Our target is a DUF4440 domain-containing protein from Lysobacter: MLAAVLALLSTACGRDPPEQRLRDSVTQFQAAIEQRDAPALQEWLAADFVGPEGLDREGARRLAVGSFLRYRQLGVTVGPLDIAMQPDHATVRFTAALTGGSGRPLPEAARLYEVETGWREEDGDWRMTSARWSAKL

We start from this antibody Fv, with VH and VL each numbered sequentially: VH: QVQLVQSGAEVKKPGASVKVSCKASGYIFITSLIHWVRQAPGQGLEWMGRILVKSGETKYAPRLQDRVTMTRDTSTSTVYMELSSLRSEDTAVYYCARLNFLLDVYWGQGTTVTVSS VL: DVVMTQSPLSLPVTLGQPASISCKSSQSLVAFLGFIGLNWFQQRPGQSPRRLIYWASTRDSGVPDRFSGSGSGTDFTLKISRVEAEDVGVYYCMQNAQTPVTFGQGTRLEIK

Every structure and outcome here is a prediction, with no experiment behind it.

The first trial changes VL phenylalanine 32 to proline, in CDR-L1. In the starting design, our reference for now, this ring rests against the target's Leu63, Tyr113 and Trp133. The predicted result, in summary: a large setback. The variant has no reliable placement on the target. Proline removes the aromatic surface and constrains the backbone, and either could be responsible.

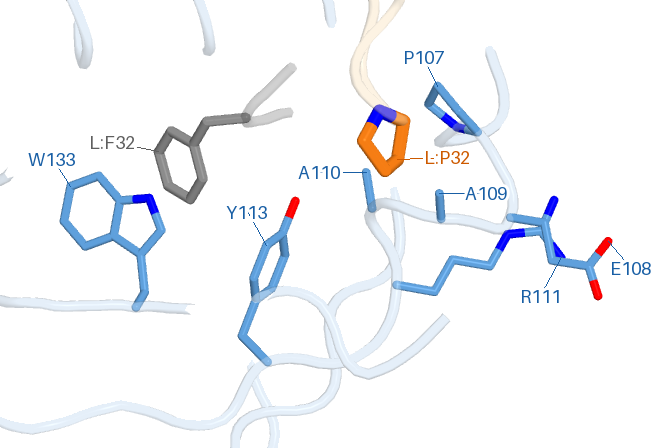
VL phenylalanine 32 to proline is laid onto the reference pose, with the old side chain gray, the new one orange, and target residues, including Tyr113 and Trp133, blue. These views use one predicted model apiece and draw its polar contacts as dashes; only those that persist from model to model count as bonds in the text.

Next, again from the start, comes VH leucine 103 to tyrosine. This CDR-H3 leucine lies against the target's Asp56 and Gly59. Basically, the swap pushes predicted binding downward, and we keep leucine. The complex is too uncertain to show new contacts, but a long, rigid ring may fit poorly so close to the helix carrying Gly59.

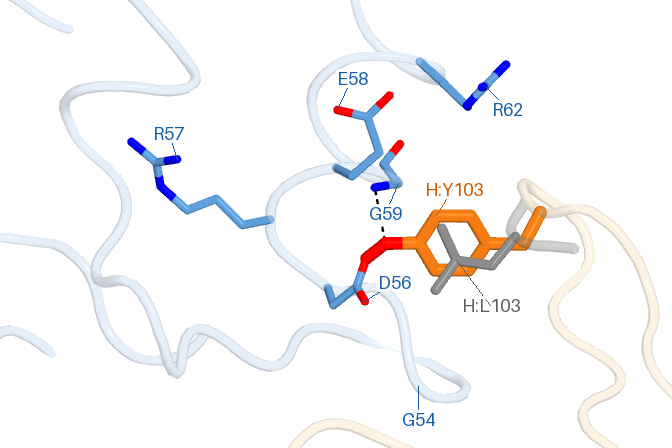
VH leucine 103 to tyrosine, near target Asp56, Gly59 and Arg62.

Now take VH asparagine 100 to valine, also in CDR-H3. The asparagine touches the target's Gly54 and hydrogen-bonds to its backbone. Should the binder carry valine, its affinity is expected to rise, so this becomes the reference.

Val100 sits against target Leu55, and neighbouring VH Phe101 gains contact with the target's Pro52, Leu55 and Trp133. Meanwhile, VH Leu52 leaves target Val50, and VL Phe32 leaves target Leu63. A nonpolar cluster around Leu55 seems to be worth more than the lost hydrogen bond.

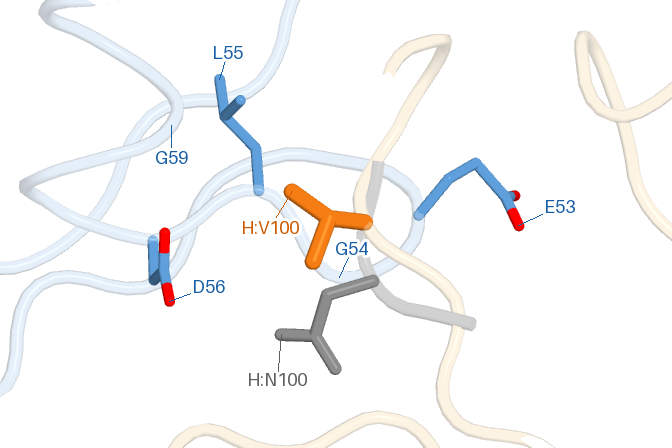
VH asparagine 100 to valine, beside target Gly54 and Leu55.

On this reference we try VL phenylalanine 32 to aspartate. The ring currently touches the target's Tyr113 and Trp133. When introduced into this binder, aspartate severely impairs predicted binding, and no dependable pose emerges. A small, charged group is probably a poor partner for those aromatic rings, since it must shed water to approach them.

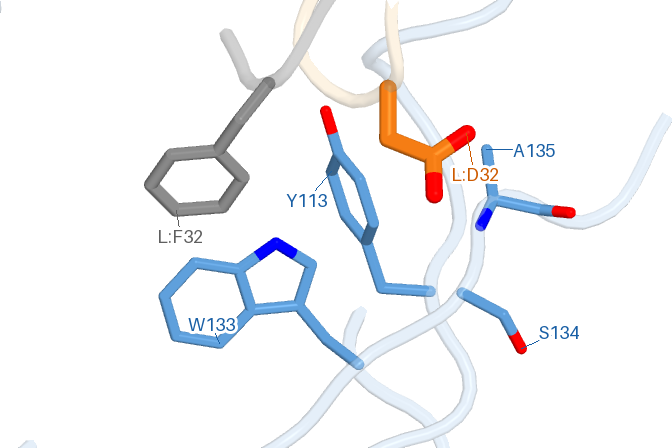
VL phenylalanine 32 to aspartate, overlaid on the reference pose by target Tyr113 and Trp133.

Over in CDR-H1, we change VH threonine 31 to leucine. The threonine nestles against the target's Asp48 and Val50. In the prediction, this variant behaves as a badly compromised binder. Its contacts cannot be read with confidence. Leucine may be too large here, or the threonine hydroxyl may matter beside an acidic residue.

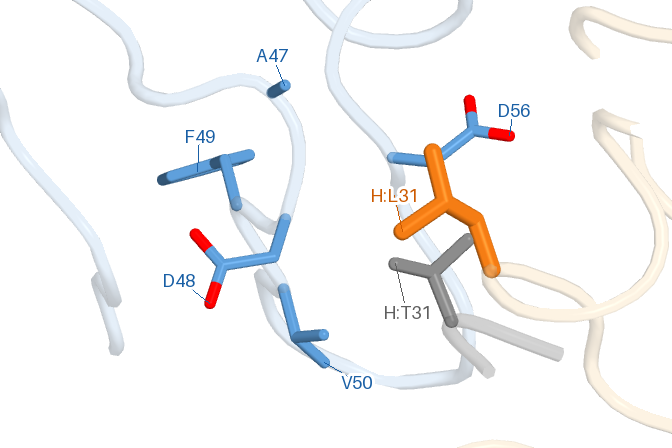
VH threonine 31 to leucine, overlaid on the reference pose near target Asp48 and Val50.

In CDR-H2, the swap is VH lysine 54 to methionine. The lysine forms a salt bridge with target Asp48 and hydrogen-bonds to its backbone. The computed verdict: a major setback, leaving the binder's position uncertain. Methionine is also long and flexible, but lacks the charged tip behind those interactions, which plausibly explains the loss.

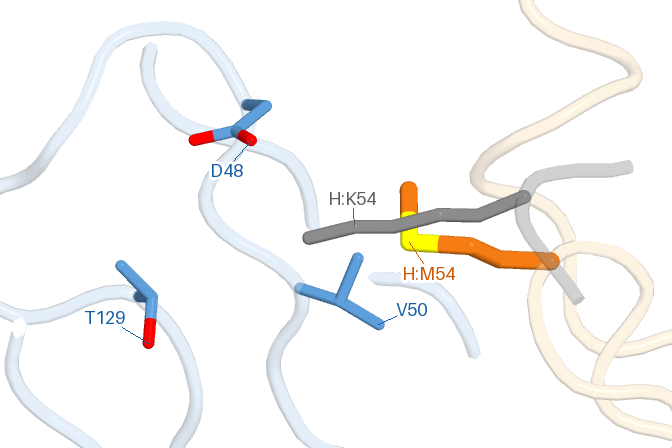
VH lysine 54 to methionine, with target Asp48, Val50 and Thr129.

Our next trial takes VH leucine 99 to isoleucine. This CDR-H3 residue only grazes the target's Glu53 and Gly54. Basically, predicted binding stays where it is, and so does the reference. Isoleucine grazes the same residues. VH Leu52 regains target Val50, while VH Phe101 loses target Pro52 and Trp133. A position this peripheral apparently accepts either shape.

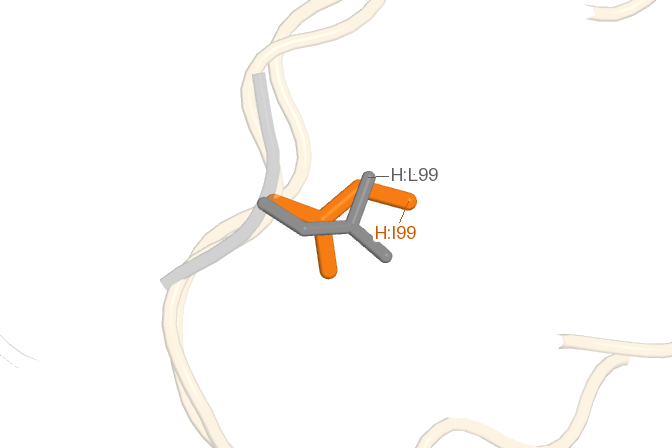
VH leucine 99 to isoleucine, with no target residue close enough to draw.

What about VH aspartate 104 to isoleucine? This CDR-H3 aspartate makes a salt bridge with Arg62, on a target helix. Should the binder carry the swap, its modelled affinity falls sharply. There is no trustworthy pose to inspect, but the likely cost is leaving that arginine without its negative partner.

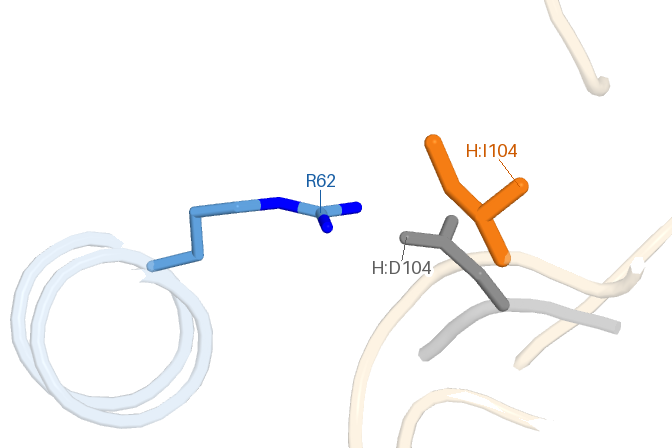
VH aspartate 104 to isoleucine, overlaid on the reference pose beside target Arg62.

We return to CDR-H1 for VH leucine 33 to alanine. The leucine leans on the target's Glu53 and Gly54. Introduced into this binder, alanine improves predicted binding, and joins Val100 in the reference.

Ala33 still touches target Glu53, which now also forms a salt bridge with VH Arg50 and contacts VH Leu52. VL Trp55 picks up target Leu63. In exchange, VH Lys54 loses its salt bridge and hydrogen bond to target Asp48, and VL Thr99 its hydrogen bond to Glu53. Trimming the leucine may give the glutamate room to reach a positive charge.

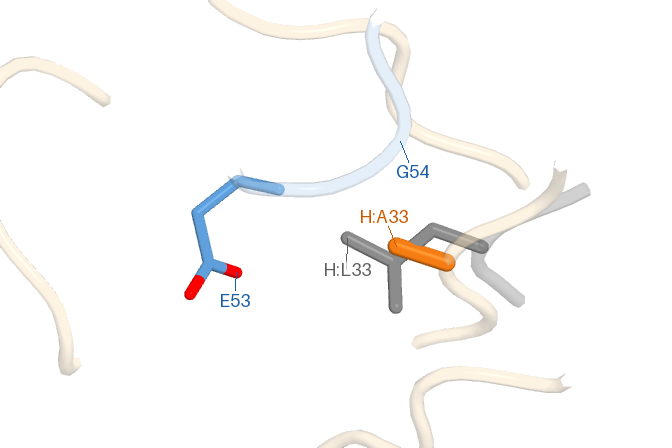
VH leucine 33 to alanine, next to target Glu53 and Gly54.

From there we try VH threonine 31 to isoleucine, with the threonine still against target Asp48 and Val50. This variant is modelled as a far weaker binder, with no convincing placement. Isoleucine shares threonine's branching near the backbone, so that feature alone appears insufficient.

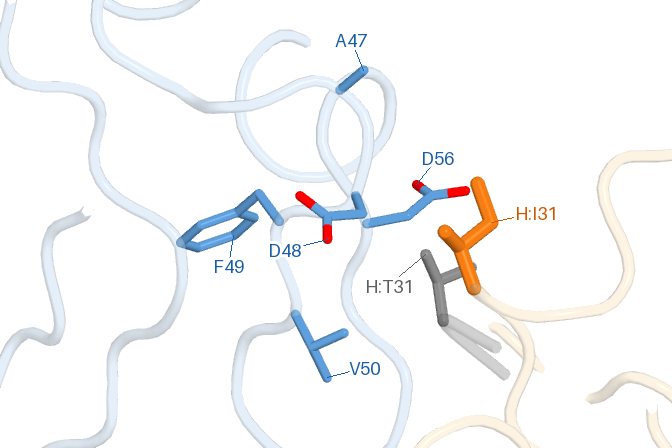
VH threonine 31 to isoleucine, overlaid on the reference pose by target Asp48 and Val50.

Now consider VH arginine 50 to lysine, at the CDR-H2 position that pairs with target Glu53. In summary, the prediction is a neutral change, and arginine stays. Lysine preserves the salt bridge, although VH Leu52 slips away from Glu53. The positive charge seems to matter more than which side chain delivers it.

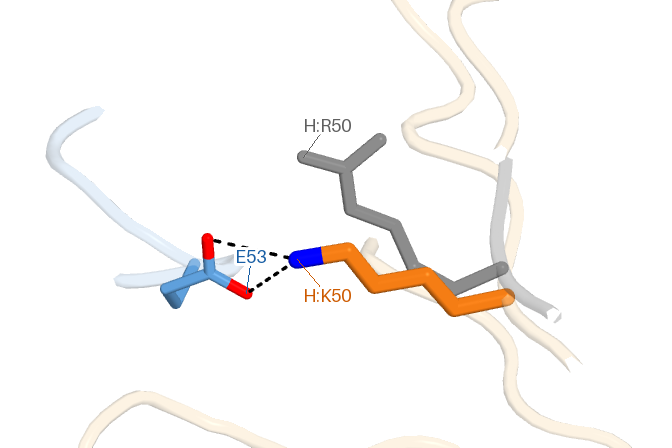
VH arginine 50 to lysine, with target Glu53.

Next is VL phenylalanine 32 to valine, replacing the ring that meets target Tyr113 and Trp133. Basically, this drives computed binding steeply downward, and the bound arrangement becomes unreliable. Taken with proline and aspartate, valine suggests that being nonpolar is not enough: this patch probably needs the reach and broad face of a ring.

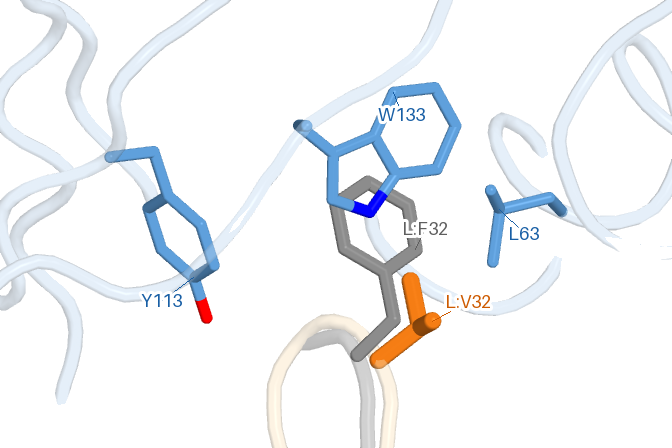
VL phenylalanine 32 to valine, near target Leu63, Tyr113 and Trp133.

In CDR-L2, we change VL tryptophan 55 to valine. The tryptophan touches target Leu63. Should the binder carry valine, its affinity is expected to hold about steady, so the reference stands.

Valine makes no lasting target contact. Elsewhere, VH Lys54 recovers its bonds to target Asp48, and VH Lys59 pairs with target Glu53. VH Arg98 loses its salt bridge to target Asp56, while VH Val100 and Phe101 lose target Leu55 and Pro52, respectively. These shifts may roughly cancel, making the tryptophan dispensable.

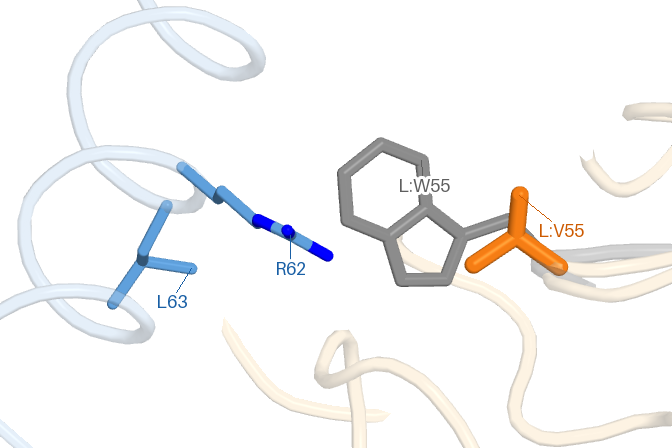
VL tryptophan 55 to valine, by target Arg62 and Leu63.

Then we have VH threonine 31 to methionine, again at the contact with target Asp48 and Val50. Once introduced, methionine greatly impairs predicted binding, and the pose is unresolved. Even a flexible chain fares like leucine and isoleucine. All are larger than threonine and all lack its hydroxyl, so we cannot separate crowding from lost polarity.

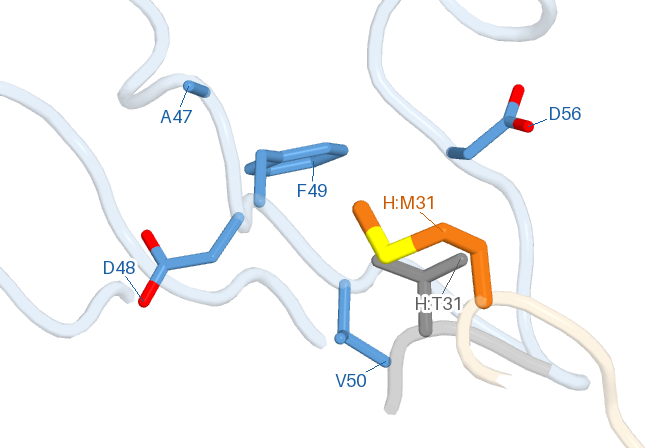
VH threonine 31 to methionine, alongside target Asp48, Phe49 and Val50.

We revisit VH lysine 54 to methionine, now in a reference where the lysine lies against target Val50 without bridging to Asp48. The variant behaves, computationally, as a much poorer binder.

Methionine holds no steady contact with the target. VH Leu52 loses target Glu53, and VH Phe101 loses both its backbone hydrogen bond to Glu53 and its contact with target Trp133, although VL Thr99 regains its bond to Glu53. The salt bridge alone therefore cannot explain lysine's value. Its charge may help orient the binder on this acidic surface, but the contacts do not settle that.

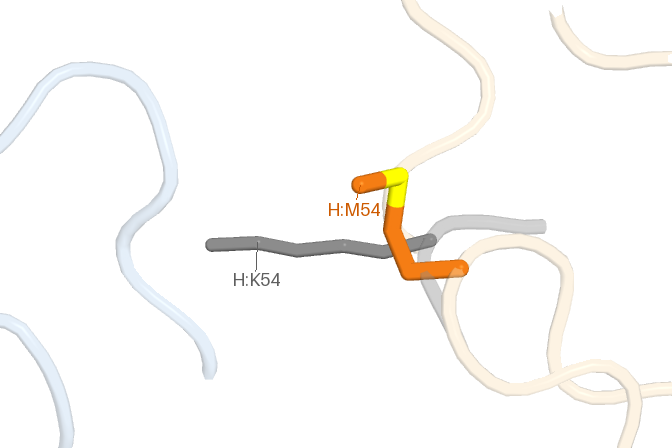
VH lysine 54 to methionine, with the old binder laid onto the new pose and no target residue near enough to draw.

Back in CDR-H3, we try VH phenylalanine 101 to tyrosine. The phenylalanine contacts the target's Pro52, Glu53, Leu55 and Trp133, and its backbone hydrogen-bonds to that of Glu53. The predicted result: an improvement, and a new reference.

Tyrosine keeps all those interactions. VL Val30 now reaches target Pro107 and VL Thr99 hydrogen-bonds to Glu53, while VL Trp55 leaves target Leu63. The added hydroxyl has no evident partner, so local contacts do not explain the gain; the binder may simply sit a little differently.

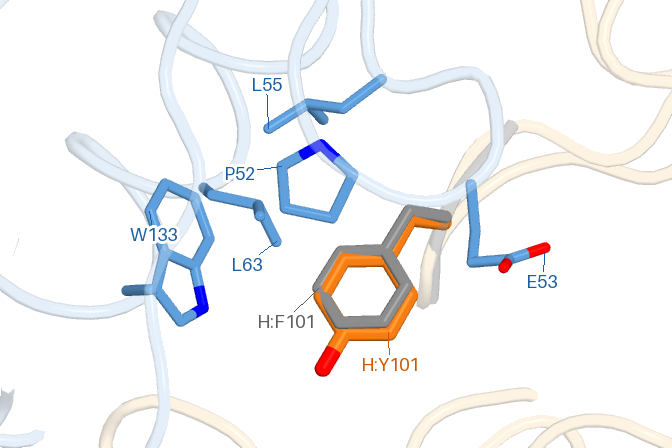
VH phenylalanine 101 to tyrosine, among target Pro52, Glu53, Leu55 and Trp133.

The best design of the series thus combines VH leucine 33 to alanine, asparagine 100 to valine and phenylalanine 101 to tyrosine. It is predicted to bind far better than the start, with a confidently modelled interface. Here is its sequence: VH: QVQLVQSGAEVKKPGASVKVSCKASGYIFITSAIHWVRQAPGQGLEWMGRILVKSGETKYAPRLQDRVTMTRDTSTSTVYMELSSLRSEDTAVYYCARLVYLLDVYWGQGTTVTVSS VL: DVVMTQSPLSLPVTLGQPASISCKSSQSLVAFLGFIGLNWFQQRPGQSPRRLIYWASTRDSGVPDRFSGSGSGTDFTLKISRVEAEDVGVYYCMQNAQTPVTFGQGTRLEIK

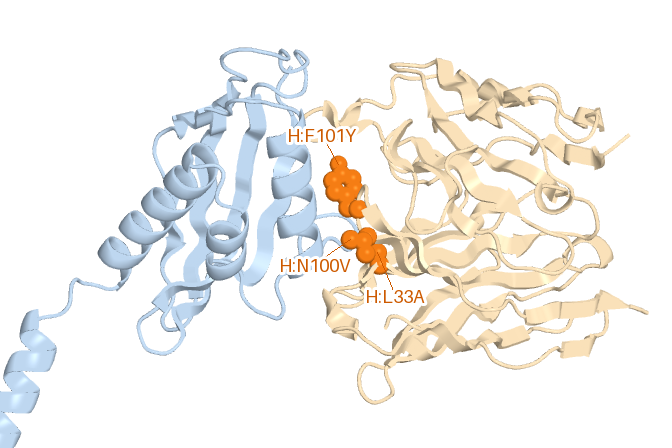
The whole final complex, with the target pale blue, the binder pale orange, and side chains that differ from the start as orange spheres.

So what does this target want? Along its loop from Pro52 to Asp56, the predictions favor nonpolar valine at VH 100 and an aromatic ring at VH 101, with tyrosine ahead of phenylalanine. Around target Glu53, they favor a small residue at VH 33 and a positive one, arginine or lysine, at VH 50.

They also favor keeping VH Asp104 opposite target Arg62, VH Leu103 against that same helix, VL Phe32 against target Tyr113 and Trp133, and VH Thr31 and Lys54 near target Asp48 and Val50. VH 99 and VL 55 tolerate the replacements tried.

The predictions argue against larger nonpolar residues at VH 31, tyrosine at VH 103, trading the charges at VH 54 or 104 for nonpolar side chains, and giving up the ring at VL 32.